A leucine near the end of a helix sits at the center of this site on a DUF1659 domain-containing protein from Peptoniphilus. The binder, an antibody Fv, surrounds it with hydrophobic heavy-chain residues, while the light chain hydrogen-bonds to its backbone and the loop beyond.

The target sequence: MAVNVNDKKIMLKTVTSNTNPDGTVKKRSITVRNIDNNATNDSLYALSKGVGSLVDGSLASSSKITEEVFEEQA

The starting binder: VH: QVQLVQSGAEVKKPGASVKVSCKAFGYTGIFSIVHWVRQAPGQGLEWVGWIIVNNDDTRYAQKFQGRVTMTRDTSISTAYMELSRLRSDDTAVYYCARFEVSYIEISASWGQGTMVTVSS VL: DIQMTQSPSSVSASVGDRVTIACQASQYISNHLNWYQQRPGKAPQLLIYAASNLQSGVPSRFSGSGSGTDFTLTINSLQPEDFATYYCQQKYNSPRTFGGGTKLEIK

The two are predicted to dock like this:
């Protein structure tokens, strides 16, 4: 029994944060979908910095998410 | 270069609603956010809110919370702002501004503005 | 809300002059400040983002400085096309807020 990867998708998760007046931290998570499968980690981090520059707060984290869809080989 | 075209001028009575459209042409960004900003005659700029095109997330200025709805239709590259329960002090030019990023490049484009006049 | 105070509200200057416009935030906003130019009858345009970064296509005579609460836009060697109103805007917190604007008139 062999299983193939039918589809592979890369997404970029960017988290930004800012501190409320009462000292608590507010975070937002933004996931950008349909990333080119050939994107380098350096280019993805640069993209997260760009996303962070357009939304509220400061860049807190940048994560690559990879989804692989399995299918049974016929 | 991104170009934004807004819907035409509107004349409304107090209590009515208005929906302004903002269609984008030529965009290439991986991440896009649309701001709505208004300017009353002879006055400065006032931020209404934004919508993230990629995930439909919105933020509104508190004074508009409950009266404004921002949406987008990615199939026709169009963002919308609907403002309800209009008052005479909502008379203004409403601008859309689309910001995009492709890795480290940031672009910003503005629509031509939509005059909304609210009068009895 | 973060209040943004611009000064002066208007300024008259001659071609070739150096002009500075100040913007003060009511609380700490790091470098999360944009500058916009609005020519009469036109939509605003982004000049500077993150306090000091010149947007692509903006002439090098424009510069921005500052961090925290106090920010400055400087125009070196003023040109006739610089007749406009200038706005600062903070993007640290929602609601994003603009300064009241500075109208630059060319003598």
């Amino acid at each position: 029994m062999a299983v193939n990867v039918n589809d592979k998708k890369i997404m970029l998760k960017t988290v930004t944060s800012n501190t409320n007046p009462d000292g608590t931290v507010k975070k937002r998570s933004i996931t950008v979908r349909n990333i080119d499968n050939n994107a380098t980690n350096d280019s993805l981090y640069a993209l997260s910095k760009g996303v962070g520059s357009l939304v509220d707060g400061s860049l807190a984290s940048s994560s690559k998410i990879t989804e692989e869809v399995f299918e049974e080989q016929a | 270069q991104v170009q934004l075209v807004q819907s035409g001028a509107e004349v409304k009575k107090p209590g009515a609603s208005v929906k302004v459209s903002c269609k984008a042409f030529g965009y290439t960004g991986i991440f896009s956010i649309v701001h709505w900003v208004r300017q009353a005659p002879g006055q400065g700029l006032e931020w209404v809110g934004w919508i993230i095109v990629n995930n439909d997330d919105t933020r509104y200025a508190q004074k508009f919370q409950g009266r404004v709805t921002m949406t987008r239709d990615t199939s026709i590259s169009t963002a919308y702002m609907e403002l309800s329960r209009l008052r005479s002090d909502d008379t203004a030019v409403y601008y859309c501004a689309r910001f995009e990023v492709s890795y480290i490049e940031i672009s910003a484009s503005w629509g031509q503005g939509t005059m909304v006049t609210v009068s009895s | 809300d973060i209040q943004m105070t611009q000064s002066p509200s208007s300024v008259s200057a001659s071609v070739g002059d150096r002009v500075t416009i100040a913007c003060q935030a009511s609380q700490y906003i790091s470098n999360h400040l944009n500058w916009y130019q609005q020519r009469p009858g036109k939509a605003p345009q982004l000049l500077i983002y993150a306090a000091s970064n010149l947007q692509s296509g903006v002439p090098s005579r424009f510069s921005g400085s500052g961090s925290g609460t106090d920010f400055t836009l400087t125009i070196n060697s003023l040109q006739p096309e610089d007749f406009a109103t200038y706005y600062c805007q903070q993007k640290y917190n929602s609601p994003r807020t603009f300064g009241g604007g500075t109208k630059l008139e060319i003598k």

Every structure here is computed, and every verdict on binding comes from a prediction about the interface, with nothing measured. Each variant is compared with the baseline, the best design so far. Residues are numbered sequentially along each chain, without an antibody numbering scheme.

## Heavy F31I

Quick sanity check on heavy F31I: gain, loss, or wash? A predicted wash, so the baseline stays. In CDR-H1, Phe31 covers a hydrophobic patch of target Ile30, Val32, Val51, Leu54 and Val55. Isoleucine keeps Val32 and Val51 and adds Leu47. New contacts elsewhere, including heavy Trp50 against target Val55, may offset the missing ring.

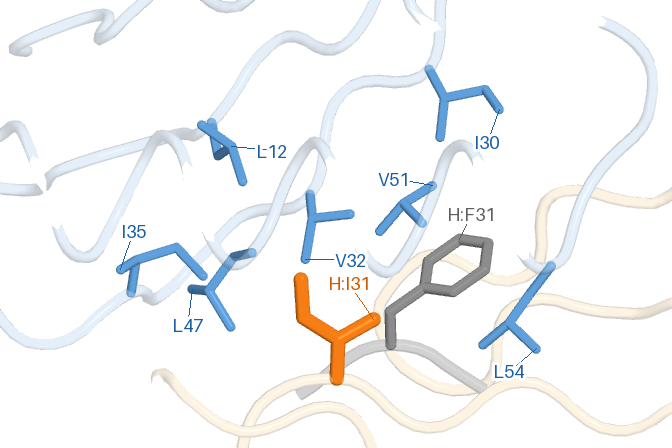
Heavy F31I, with the old side chain in gray, the new one in orange, and target residues including Val32, Leu47 and Val51 in blue. Throughout, dashed lines are the polar contacts of just the one model drawn; the description keeps to bonds found in a majority of the models.

## Heavy I33L

Is heavy I33L expected to increase affinity? No change is expected, and Ile33 stays. This CDR-H1 residue rests against target Leu54, whereas leucine only grazes Leu54 and Val55. A snug fit here seems dispensable.

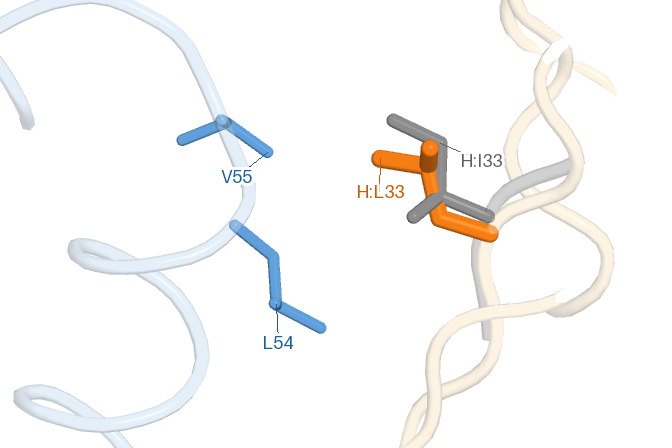
Heavy I33L beside target Leu54 and Val55.

## Heavy I33V/Y103K

How does heavy I33V/Y103K rate: helpful, harmful, or neutral? Neutral in the prediction, and neither mutation is kept. Valine preserves the contact with target Leu54. In CDR-H3, Tyr103 lies against target Ser43 and Leu47, while lysine hardly reaches Leu47. The contacts don't explain why that loss is tolerated.

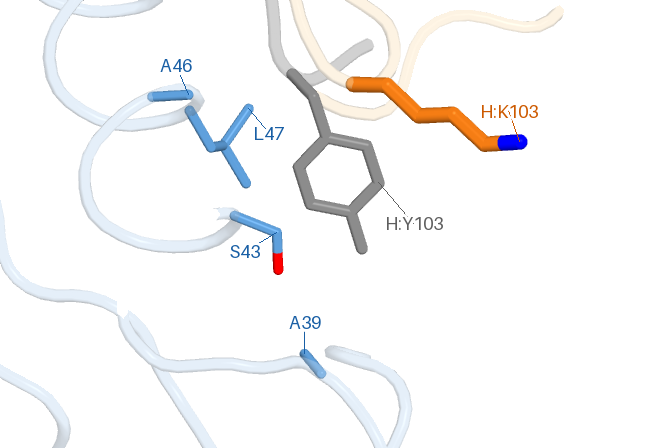
Heavy Y103K with target Ala39, Ser43, Ala46 and Leu47.

## Heavy V101H

So if I introduce heavy V101H, does binding go down? Yes, it is predicted to drop, and the baseline stands. Val101 in CDR-H3 fits against Leu47, Gly50, Val51 and Leu54 on the target helix. Histidine loses Val51 and Leu54, and light-chain hydrogen bonds to target Asp56 and Ser58 go too. A larger, polar ring probably suits this close, greasy surface poorly.

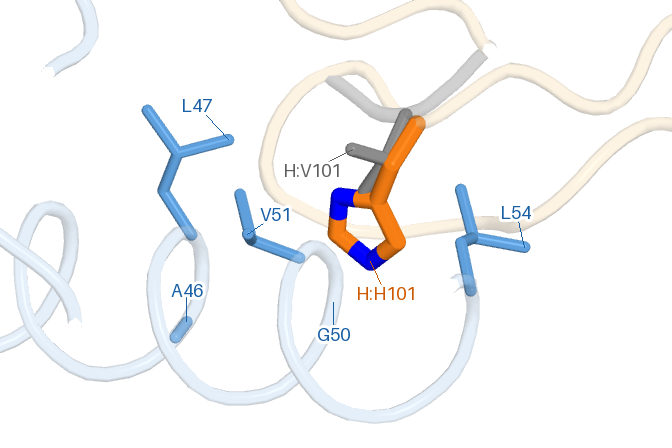
Heavy V101H with target Leu47, Gly50, Val51 and Leu54.

## Heavy I30L/I104N

Does the heavy I30L/I104N variant enhance binding? Yes, predicted binding improves, and this becomes the baseline. Leucine in CDR-H1 meets target Leu47 as isoleucine did, while Asn104 in CDR-H3 largely gives up target Ala46. Heavy Tyr103 now reaches target Ala39, and the light Tyr92 backbone bonds to target Asn18, though light His32 loses its bond to target Ser58. The gain may reflect a resettled interface, and neither mutation can be credited alone.

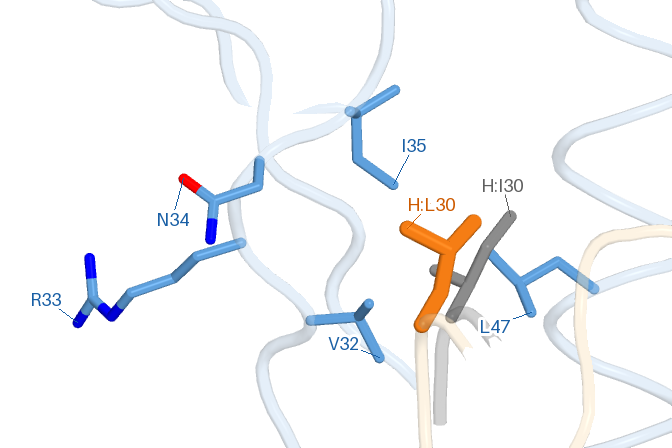
Heavy I30L near target Val32, Ile35 and Leu47.

## Heavy I52L/Y103M

Is heavy I52L/Y103M a gain, a loss, or a wash? A predicted loss, so both mutations are dropped. Leu52 in CDR-H2 retains isoleucine's contact with target Ile30. Met103 holds target Ser43 and Leu47 but loses Ala39. A flexible chain may cover this surface less well than a ring, but lysine was tolerated here earlier, so I52L could share the blame.

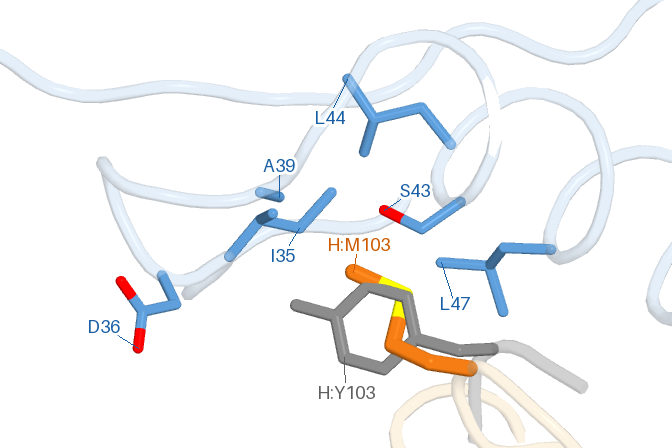
Heavy Y103M with target Ala39, Ser43 and Leu47.

## Heavy L30I/Y103P

Should we expect higher affinity from heavy L30I/Y103P? No, a large decrease is expected, and the baseline stays. The restored heavy Ile30 still meets target Leu47. Proline, however, abandons target Ala39, Ser43 and Leu47 and only brushes Ala46. It also restricts the backbone and may distort CDR-H3, making it the likelier culprit, though it is not tested alone.

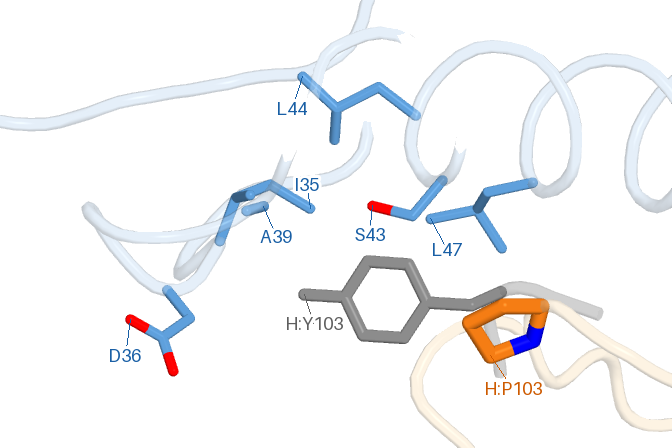
Heavy Y103P with target Ala39, Ser43 and Leu47.

## Heavy D57E/Y103F

Does heavy D57E/Y103F help, hurt, or come out neutral? It computes as neutral and is not kept. Phenylalanine preserves tyrosine's contacts with target Ala39, Ser43 and Leu47, suggesting that the hydroxyl adds little. In CDR-H2, glutamate loses the salt bridge from heavy Asp57 to target Arg28. New light-chain contacts with target Asn18 and Ser58 may compensate.

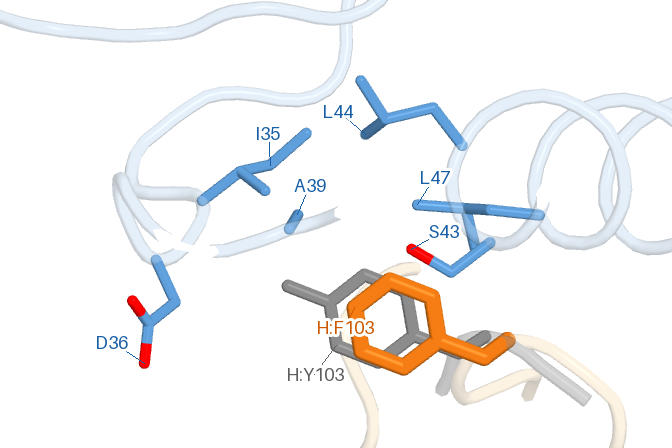
Heavy Y103F with target Ala39, Ser43 and Leu47.

## Heavy F31Y

If I introduce heavy F31Y, does binding fall? Yes, modelled binding weakens, so Phe31 stays. Tyrosine still touches target Ile30, Val32 and Val51 but loses Leu54 and Val55. Burying a hydroxyl without a partner is costly, which may shift the ring off part of this hydrophobic patch.

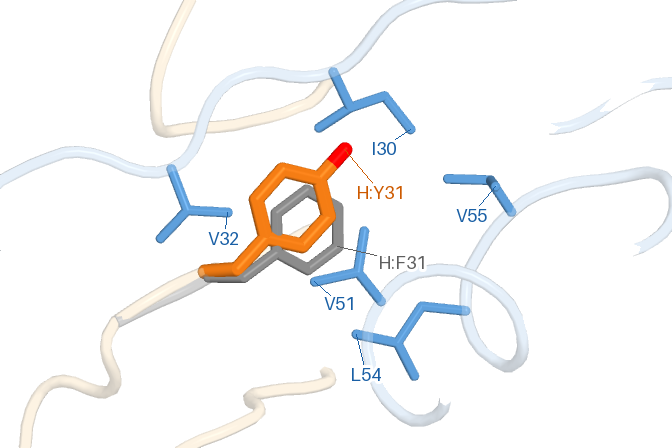
Heavy F31Y among target Ile30, Val32, Val51, Leu54 and Val55.

## Heavy W50L/V101A

Does heavy W50L/V101A strengthen binding? Yes, according to the prediction, and both mutations join the baseline. In CDR-H2, Trp50 leaned on target Arg28, while leucine makes no lasting contact. Ala101 keeps only target Gly50 from valine's helix contacts. Light Lys91 gains target Val55, and heavy Ile33 loses target Leu54. Less bulk may let the binder seat more comfortably, but the contacts neither explain the gain nor separate the two mutations.

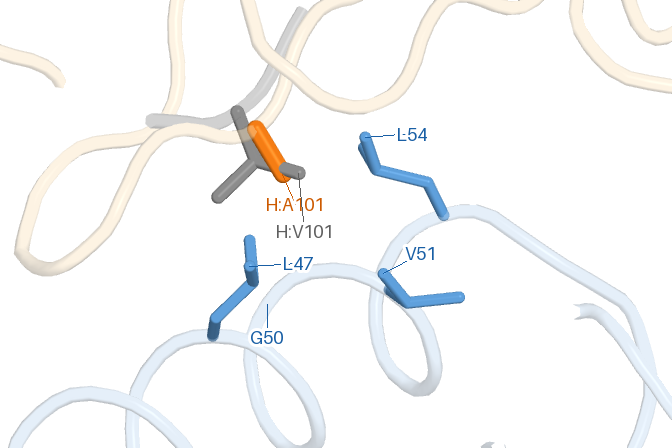
Heavy V101A facing target Leu47, Gly50, Val51 and Leu54.

## Heavy F31V/I106H

Quick check on heavy F31V/I106H: gain, loss, or wash? A large predicted loss, and the pair is discarded. Of the patch under Phe31, valine reaches only target Val51. In CDR-H3, His106 keeps target Leu54 but loses Gly50, and the salt bridge from light Arg96 to target Asp56 also disappears. Reduced coverage and added polarity at the hydrophobic center could both contribute.

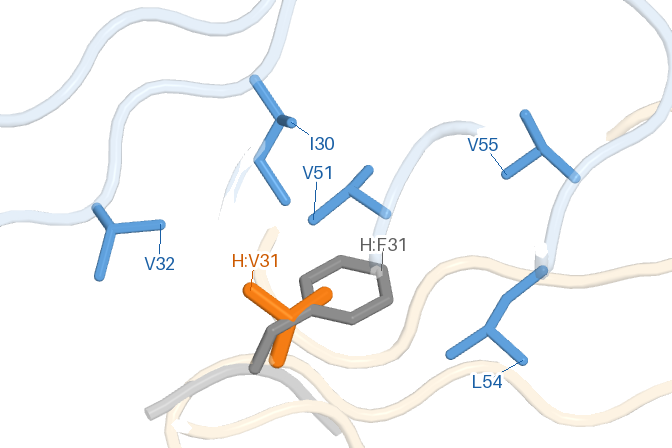
Heavy F31V among target Ile30, Val32, Val51, Leu54 and Val55.

## Heavy Y103F/light N93R

Is heavy Y103F/light N93R expected to raise affinity? No change is expected, so the baseline holds. Phenylalanine gives up tyrosine's hydrogen bonds to the backbone of target Asp36 and Leu47, but keeps the ring contacts and adds Ile35. In CDR-L3, arginine trades a bond to target Asn18 for glancing contacts with Thr19, Pro21 and Asp56. None of these bonds appears essential.

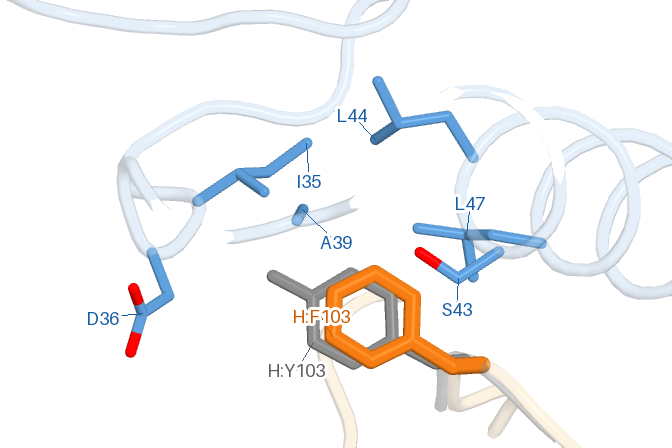
Heavy Y103F with target Ile35, Asp36, Ala39, Ser43 and Leu47.

## Heavy N55Y/light K91S

How would you rate heavy N55Y/light K91S: helpful, harmful, or neutral? The prediction is neutral, and neither is carried forward. In CDR-H2, Asn55 only skims target Ser29, while tyrosine lies against Ile30 and Thr31 and bonds to the Thr31 backbone. In CDR-L3, serine loses lysine's close packing and its bonds to the backbone of target Gly52, Ser53 and Val55. A gain on one chain may cancel a loss on the other.

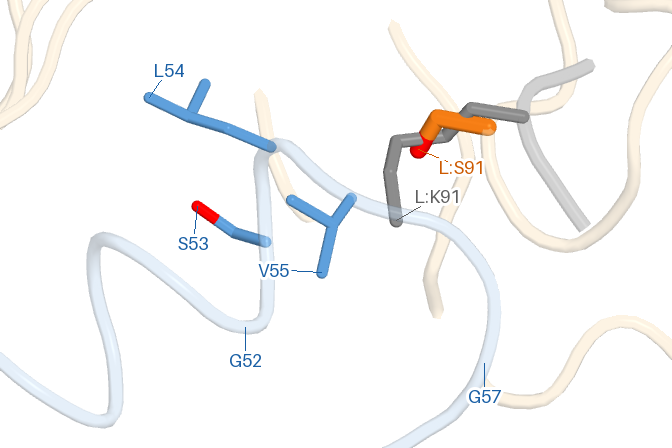
Light K91S with target Gly52, Ser53, Leu54, Val55 and Gly57.

## Light Y92S/S94I

So if I introduce light Y92S/S94I, does binding go down? No, it is predicted to hold steady, and the baseline is unchanged. Either residue at CDR-L3 position 92 touches the target only faintly. Ile94 replaces serine's hydrogen bonds to target Asp56 with simple packing. A new backbone bond between light Lys91 and target Gly57 may balance that loss.

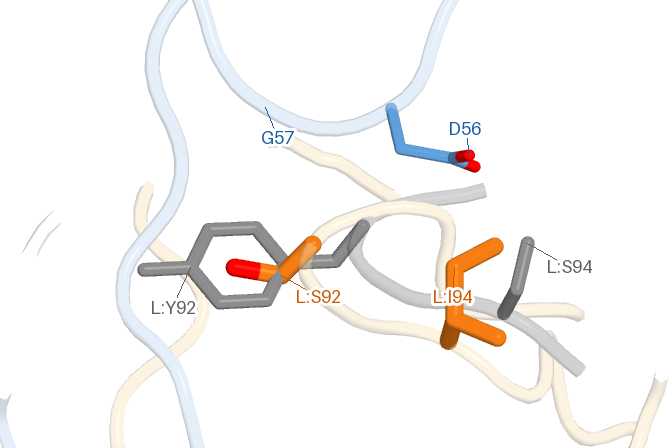
Light Y92S/S94I beside target Asp56 and Gly57.

## Heavy S102F

Does the heavy S102F variant enhance binding? No, computed binding is unaltered, and Ser102 stays. At this CDR-H3 position, both serine and phenylalanine merely graze target Leu47. The added hydrophobic surface apparently finds little to cover.

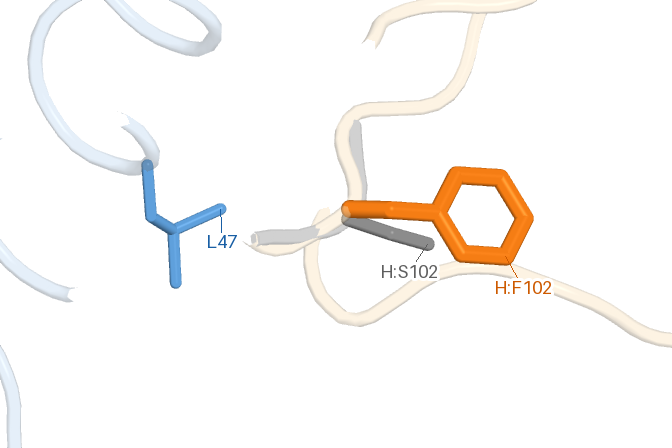
Heavy S102F near target Leu47.

## Light H32N

Is light H32N a gain, a loss, or a wash? A predicted gain, and it enters the baseline. In CDR-L1, histidine touches target Gly57 and Ser58 and bonds to the Gly57 backbone. Asparagine stays against Gly57 and bonds to Ser58 instead. Heavy Ala101 also picks up target Val51, light Tyr49 meets target Ser53, and light Lys91 forms a backbone bond with target Gly57. Some other contacts lapse, but the compact amide may allow a closer fit overall.

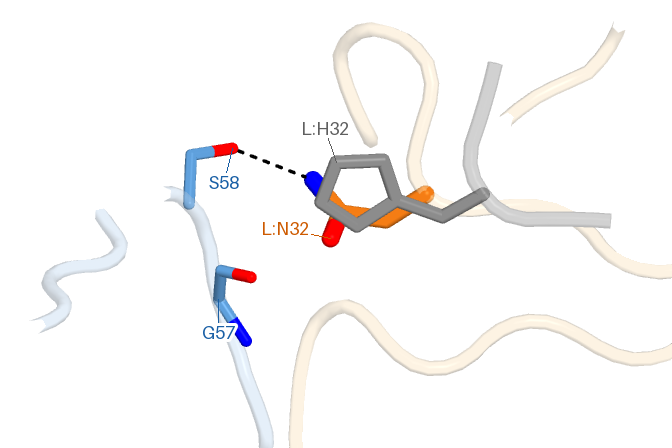
Light H32N beside target Gly57 and Ser58.

## What this target wants

The best design carries heavy I30L/W50L/V101A/I104N and light H32N. It is predicted to bind far better than the start, with a confidently modelled interface.

Its sequence: VH: QVQLVQSGAEVKKPGASVKVSCKAFGYTGLFSIVHWVRQAPGQGLEWVGLIIVNNDDTRYAQKFQGRVTMTRDTSISTAYMELSRLRSDDTAVYYCARFEASYNEISASWGQGTMVTVSS VL: DIQMTQSPSSVSASVGDRVTIACQASQYISNNLNWYQQRPGKAPQLLIYAASNLQSGVPSRFSGSGSGTDFTLTINSLQPEDFATYYCQQKYNSPRTFGGGTKLEIK

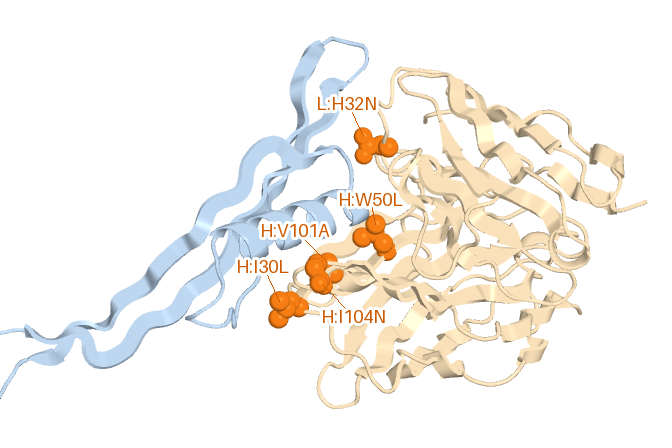
The final complex, with the target in pale blue, the binder in pale orange, and side chains that differ from the start as orange spheres.

The predictions favor a hydrophobic heavy-chain surface over the target helix. Heavy Phe31, Phe99 and Ile106 surround target Leu54, while heavy Leu30 and Tyr103 cover target Leu47. Heavy position 31 does best with a sizable nonpolar side chain, phenylalanine or isoleucine, and position 101 with a small one opposite target Gly50. Heavy 103 accepts tyrosine or phenylalanine, and even lysine in one pairing. The four retained heavy mutations are supported only as pairs.

On the light chain, the predictions favor polar partners for the stretch from target Gly52 to Ser58. Light Asn32 bonds to Ser58, light Lys91 to the backbone, and light Ser94 and Arg96 to Asp56, although positions 91 and 94 tolerate change in paired variants.

The choices they disfavor all lie on the heavy chain: tyrosine at 31, histidine at 101, the I52L/Y103M pair and, most strongly, the combinations that put proline at 103 or valine at 31 with histidine at 106.